# Side-chain replacements in a nanobody directed at an Acinetobacter OmpA family protein

Target, an OmpA family protein from Acinetobacter baumannii: MPGSITFDTNKSNIKDQYKPEIAKVAEKLSEYPNATARIEGHTDNTGPRKLNERLSLARANSVKSALVNEYNVDASRLSTQGFAWDQPIADNKTKEGRAMNRRVFATITGSRTVVVQPGQEAAAPAAAQ

Starting nanobody (VHH): QVQLQESGGGLVQPGGSLRLSCAASGSIASRYLMGWYRQPPGKQREWVATITKRGLTIYADSVKGRFAISRDNAKNTVYLQMNDLKPEDTAVYYCNAYDDDYDSWGQGTQVTVSS

Backbone model:
């Protein structure tokens, strides 16, 4: 899974330190023209539910907008979904855990899967080796 | 693993310019996402600029409009043209090459902006 991008409380802007992660997603999508990305936004468990539903989607859409506007990725290859606080990855009782939960990540499908068939090997990513 | 060597750092006055070079050991033609990072005195390393395999460039907000990253694949070299330098640009500048979740880093070159 590509690295997670985290956010400050109530914010959906992409911090400079995470812009290389956006570039990495764009590069994988460029390398694999048939690949798609599902971009998932999340919040910590603080604040009103309706706000966090909107915020989690806004975070996912910020990443999608960067991919479309900065990297010319076709929007049809990208989907966004907000999960509010429903899928924590860390302890919401701690400041550090809440910071980890305020995140977006992308799942890329159709890029690096190598399917070994009898008599045929799928094209692997050219060995960076 | 690609090996990277930065050069071109030095002492420059505010408003001045420098061009950093990052020479790679082996072909980088369309293989690596290349970038520049910097570590200001007493601070953590921060991202500066990235050039994609296809040649698209992105920049940190603090350097946008002043810095330009470029790549010469025939020379296996990445450049960072730094214009209108400011004291806050003082840092050790590092070249980075990324491929398939692996990062390679250069040794760094010092840039000092001081009157």
């Amino acid at each position: 899974m590509p690295g997670s991008i985290t956010f400050d409380t109530n914010k959906s802007n992409i911090k400079d330190q995470y812009k290389p992660e956006i570039a990495k997603v764009a590069e994988k999508l460029s390398e694999y023209p048939n690949a798609t990305a599902r971009i998932e936004g999340h919040t910590d468990n603080t604040g009103p539910r309706k706000l966090n539903e909107r915020l989690s989607l806004a975070r996912a859409n910020s990443v999608k907008s960067a991919l479309v506007n900065e990297y010319n990725v076709d929007a049809s290859r990208l989907s966004t979904q907000g999960f509010a606080w429903d899928q924590p990855i860390a302890d919401n009782k701690t400041k550090e855990g809440r910071a980890m939960n305020r995140r977006v990540f992308a799942t890329i499908t159709g890029s690096r899967t190598v399917v070994v068939q009898p008599g045929q090997e799928a094209a692997a990513p050219a060995a960076a080796q | 693993q690609v090996q990277l060597q930065e050069s071109g750092g030095g002492l420059v006055q505010p408003g001045g310019s420098l061009r950093l070079s990052c020479a790679a050991s082996g072909s980088i033609a369309s293989r690596y996402l290349m970038g520049w990072y910097r570590q200001p005195p007493g601070k953590q390393r921060e991202w500066v600029a990235t050039i994609t395999k296809r040649g698209l460039t992105i920049y940190a907000d603090s350097v946008k409009g002043r810095f330009a990253i470029s790549r010469d694949n025939a020379k296996n070299t990445v450049y960072l043209q730094m214009n209108d330098l400011k004291p806050e640009d003082t840092a050790v500048y590092y070249c980075n090459a990324y491929d398939d979740d692996y990062d390679s880093w250069g040794q760094g070159t010092q840039v000092t902006v001081s009157s």

The site was largely helical, comprising target residues from D16 to E31 and a neighbouring patch around target Y71. In the starting complex, binder L33 lay against target A23, K24 and E27, while framework W47 covered target D16, K19 and P20. CDR2 reached target E27, S30, E31 and Y71, and CDR3 met target K24.

None of these nanobodies was made or assayed, so structures and binding effects alike are computed. Residues are numbered sequentially along each chain, without an antibody numbering scheme. Every replacement was in the binder, and each variant was built on and compared with the running best.

## T52H

T52H in CDR2 was predicted to be severely damaging. Threonine had rested against target E27, whereas the histidine variant could not be placed reliably on the target. The imidazole ring may have been too bulky for this spot, and the starting design remained the running best.

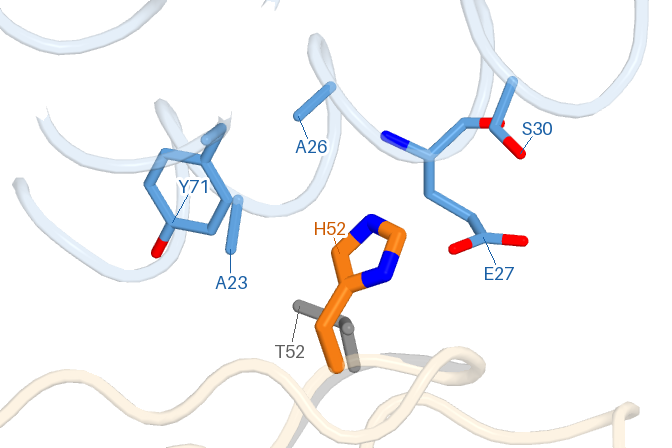
T52H near target A23, E27 and Y71, with the old side chain gray, the new one orange and target residues blue. In every panel, a dashed line is a polar contact in that particular model; the text follows the consensus of the predictions, so the two can differ.

## L56Y

L56Y, also in CDR2, was predicted to improve binding. Leucine had packed against target Y71; tyrosine kept that contact and added a hydrogen bond to target N72. An aromatic ring with a polar tip plausibly suited a patch offering both another ring and hydrogen-bonding partners. This variant became the running best.

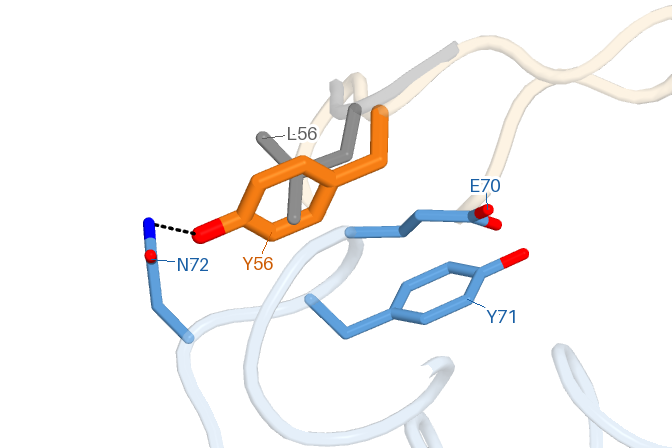
L56Y beside target E70, Y71 and N72.

## T57L/Y98F

The pair T57L/Y98F was predicted to be advantageous, and both replacements were carried forward. CDR2 position 57 had no persistent target contact as either residue. In CDR3, F98 lay against target K24 as tyrosine had, so the contact did not need the hydroxyl. Elsewhere, binder R54 gained a hydrogen bond to the backbone of target A26, and binder K53 stopped packing against target E27. Neither replacement was tested alone, so the credit could not be divided.

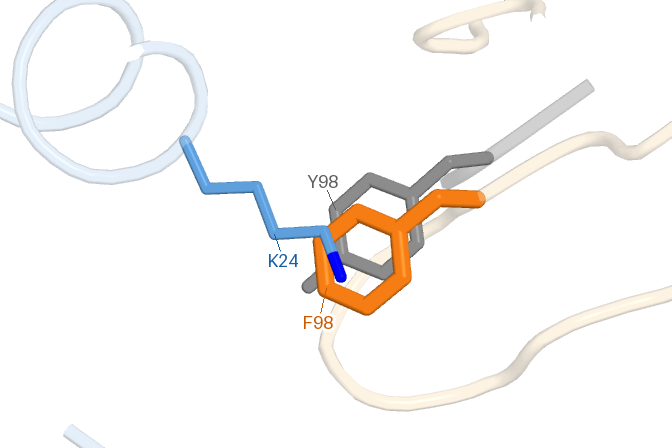
Y98F next to target K24.

## R54E

Reversing a CDR2 charge with R54E was predicted to impair binding severely. Arginine had formed a salt bridge with target E27 and hydrogen bonds to target S30 and the A26 backbone. Glutamate kept the bond to S30 but lost the others and brought a negative charge close to E27. Exchanging attraction for repulsion was the likely cause, and R54 stayed.

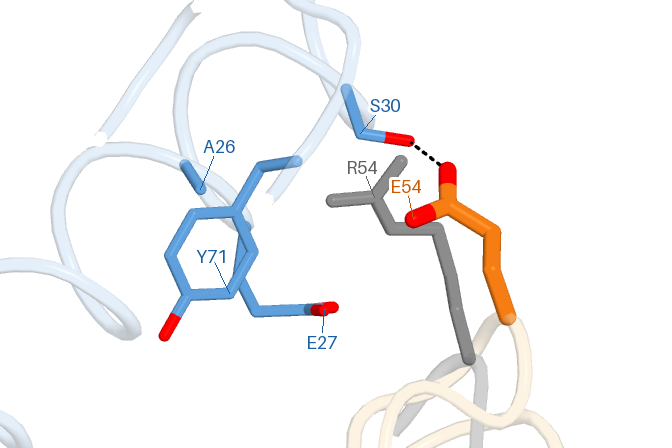
R54E among target A26, E27, S30 and Y71.

## M34L

M34L in CDR1 was predicted to be neutral and was not adopted. Neither side chain engaged the target, consistent with a position that usually points into the nanobody core.

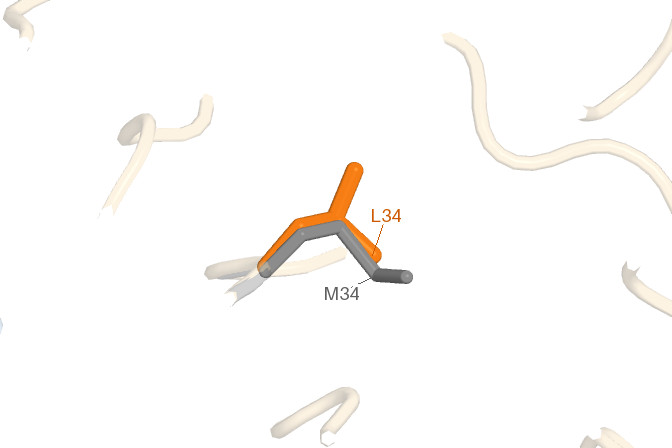
M34L, with no target residue near enough to draw.

## T52N/F98Y

T52N/F98Y was predicted to be strongly damaging, leaving the running best unchanged. Threonine had both packed against and hydrogen-bonded to target E27, while asparagine kept only the hydrogen bond. The restored Y98 still met target K24. Nearby, binder R54 lost its links to target A26 and the E27 carboxylate, and binder Y56 lost a hydrogen bond to the target Y71 backbone. These losses suggested that asparagine had unsettled CDR2, although the paired edit prevented a firm assignment.

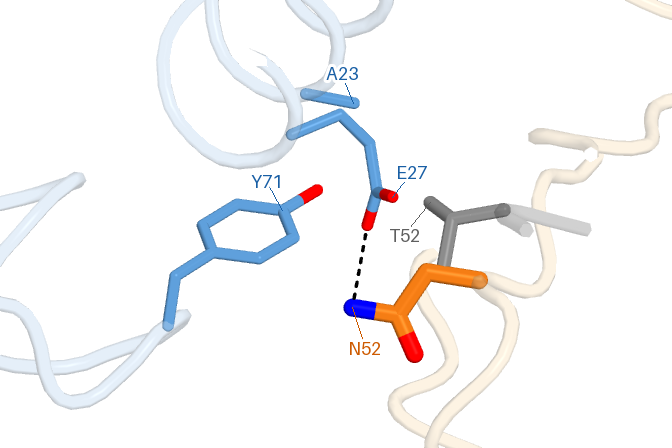
T52N near target A23, E27 and Y71.

## D101S

Predicted binding was essentially unchanged by D101S in CDR3. Aspartate had only grazed target P2, and serine made no lasting contact. Binder Y56 picked up a hydrogen bond to target N72 without evident benefit, and D101 was retained.

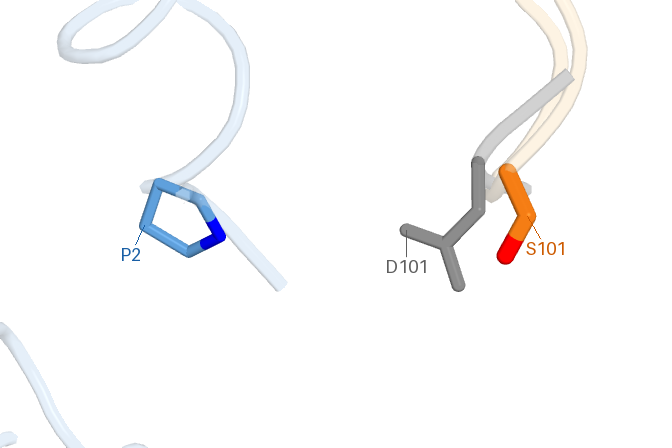
D101S and target P2.

## R31F

R31F in CDR1 was predicted to be advantageous and joined the running best. Neither arginine nor phenylalanine touched the target consistently, so the effect appeared indirect. The adjacent binder Y32 now packed against target E27 and E31, and binder L33 against target P20, while binder R54 lost its hydrogen bond to target S30. Phenylalanine may have helped CDR1 settle against the helix.

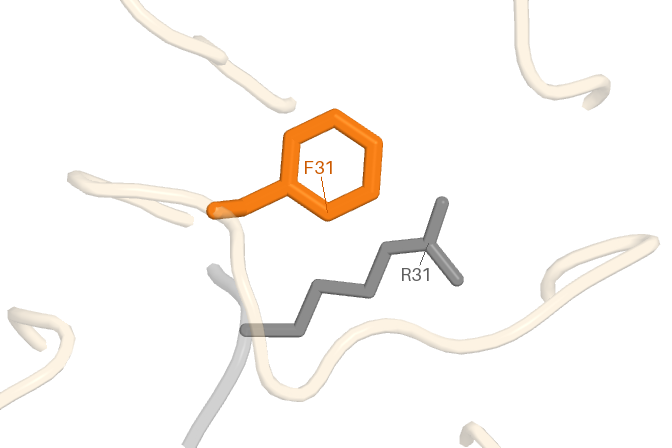
R31F, with no target residue within drawing range.

## D100V/Y102K

The CDR3 pair D100V/Y102K was predicted to be tolerated, with no gain to carry forward. Aspartate had formed a salt bridge with target K28, whereas valine merely brushed target T113. Position 102 had no regular partner before or after. The salt bridge therefore seemed dispensable, at least in this combination.

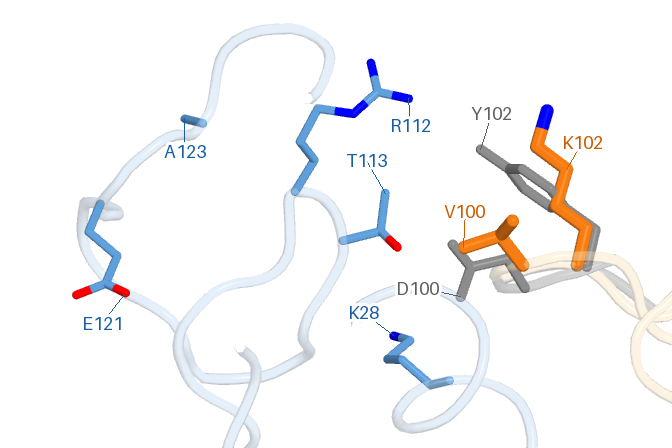
D100V/Y102K with target K28, R112, T113, E121 and A123.

## M34L in the F31 background

With F31 now present, M34L was again predicted to make no appreciable difference. Neither residue formed a steady target contact, and methionine stayed.

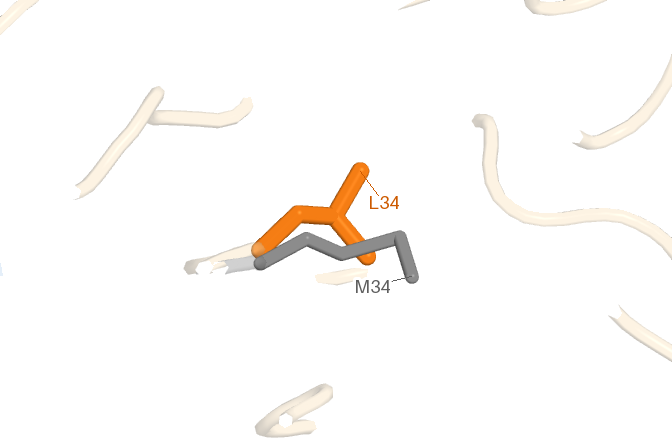
M34L, without any target residue close enough to show.

## L33V

Shortening a CDR1 side chain with L33V was predicted to be tolerated, though it did not displace the running best. Leucine had spanned target P20, A23 and K24; valine reached only the last two. Binder D103 gained a salt bridge with target K24, while binder D61 lost one with target K19, and binder R54 and Y56 lost their hydrogen bonds to the target backbone. The contacts did not fully explain why these losses cost so little.

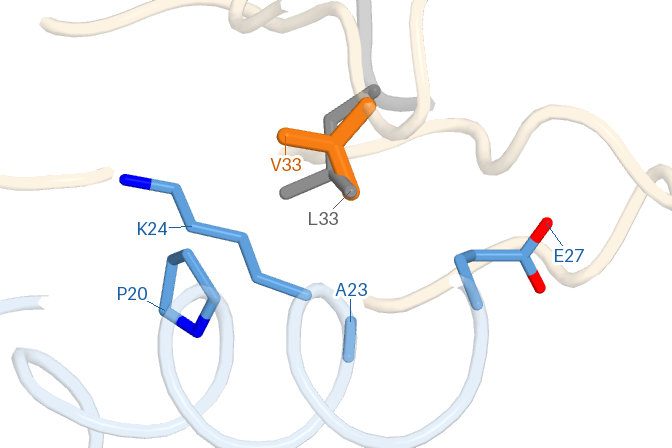
L33V facing target P20, A23, K24 and E27.

## D101S in the F31 background

On the updated running best, D101S was once more predicted to be neutral and was set aside. Here neither aspartate nor serine had a stable partner on the target.

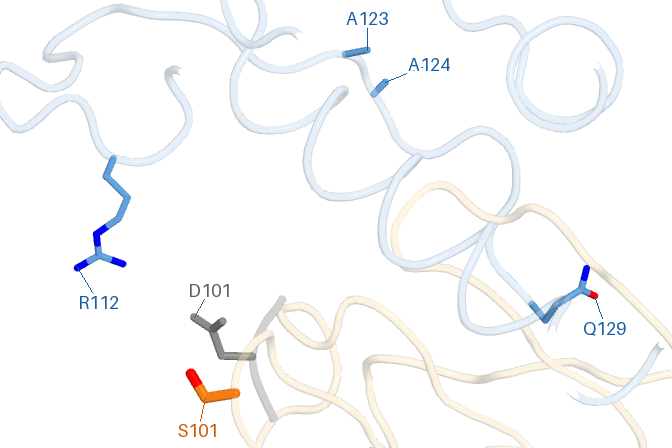
D101S with target R112, A123, A124 and Q129.

## Y56M

Y56M was predicted to impair binding, so tyrosine was kept. Methionine still packed against target Y71 but could not reproduce tyrosine's hydrogen bond to that residue's backbone. Binder I58 came into contact with target Y71, and binder R54 lost its bond to target A26. A flexible nonpolar chain apparently supplied only part of what the phenol ring had offered.

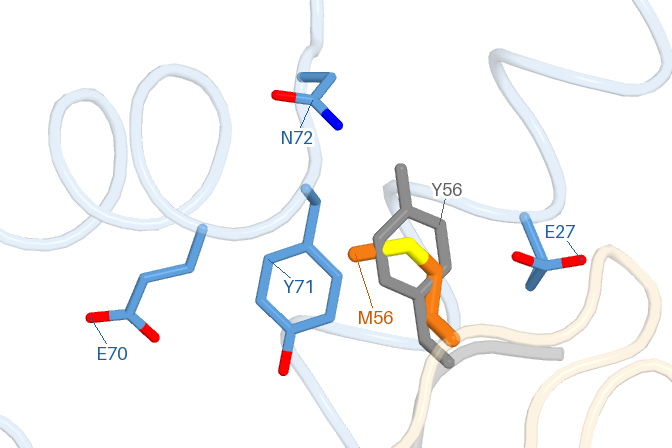
Y56M near target E27, E70, Y71 and N72.

## L33F

For L33F, the predicted effect was severely damaging, and leucine stayed. Leucine had fitted against target P20, A23 and K24, but with phenylalanine no dependable binding arrangement emerged. Since the smaller valine had been accepted, the likeliest reading was that a rigid ring overfilled the space against the helix.

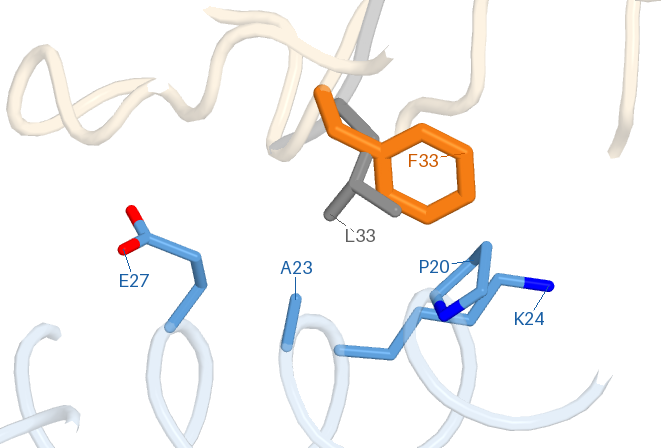
L33F laid onto the earlier design's pose, with target P20, A23, K24 and E27.

## D101N

D101N was predicted to leave binding much as it was and was not taken up. Neither residue held a target contact, although binder I58 gained packing against target K19. As with serine, removing this charge seemed to matter little.

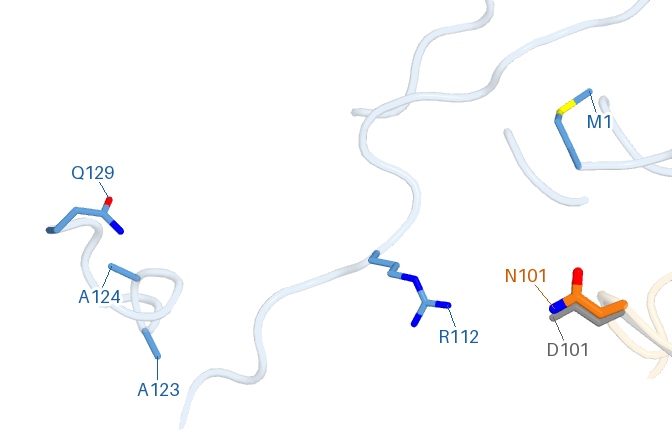
D101N with target M1, R112, A123, A124 and Q129.

## Y56L

Restoring the original leucine with Y56L was predicted to be damaging, and Y56 remained. Packing against target Y71 survived, but the hydrogen bond from position 56 to its backbone did not. Binder R54 exchanged its bond to the target A26 backbone for one to Y71, and binder I58 also moved into contact with Y71, evidently without making up the loss. Together with L56Y and Y56M, this suggested that aliphatic packing was a poor substitute for tyrosine's ring and hydroxyl.

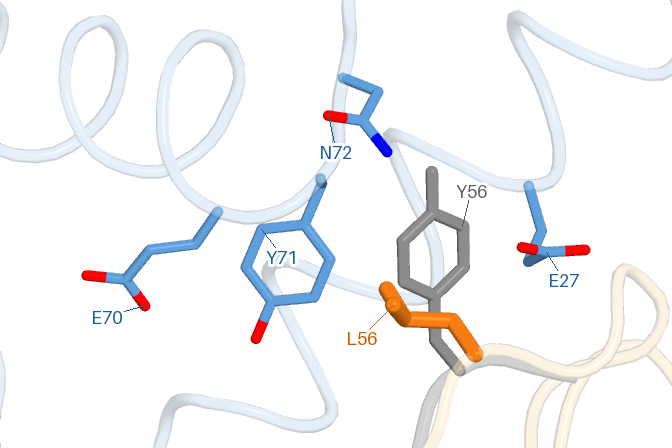
Y56L near target E27, E70, Y71 and N72.

## L33I/D103E

L33I/D103E was predicted to be tolerated but offered no advantage, and neither replacement was kept. Isoleucine covered target P20, A23 and K24 just as leucine had, while CDR3 position 103 only skimmed target K24 with either acid. Binder R54 again lost its bond to target A26 with little consequence, suggesting that this bond was not decisive by itself.

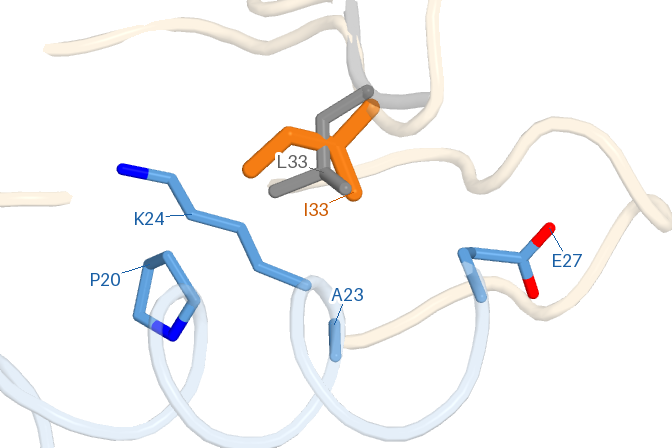
L33I facing target P20, A23, K24 and E27.

## The final design and what the target wants

The best design overall was R31F/L56Y/T57L/Y98F, which had a confidently modelled interface and was predicted to bind far better than the starting nanobody.

Final sequence: QVQLQESGGGLVQPGGSLRLSCAASGSIASFYLMGWYRQPPGKQREWVATITKRGYLIYADSVKGRFAISRDNAKNTVYLQMNDLKPEDTAVYYCNAFDDDYDSWGQGTQVTVSS

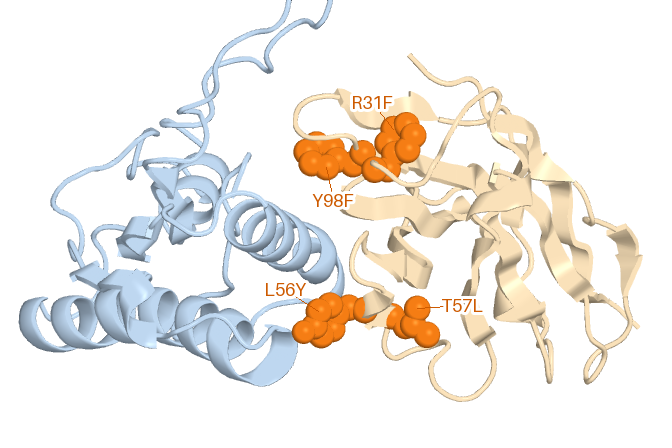
The final complex, with the target pale blue, the binder pale orange and side chains that differ from the start as orange spheres.

The predictions favored a close fit around target E27. That meant a small threonine at binder position 52, able both to pack and to hydrogen-bond, and a positive arginine at 54. Binder K53 paired with target E31, and binder Y32 lay against both glutamates, although neither position was varied. At 56, tyrosine was preferred for the patch around target Y71. At 33, the surface formed by target P20, A23 and K24 accepted a branched aliphatic residue, whether leucine, valine or isoleucine.

Phenylalanine at 31 was favored, apparently through its neighbours, while L57 and F98 were supported only as a pair, with the aromatic ring at 98 resting on target K24. Framework W47 and D61 held the end of the site near target D16 and K19, but went untested. Positions 34 and 100 to 103 were largely indifferent to the replacements tried.

The predictions argued against bulky rings at 33 and 52, a negative charge at 54, leucine or methionine at 56, and the T52N/F98Y combination.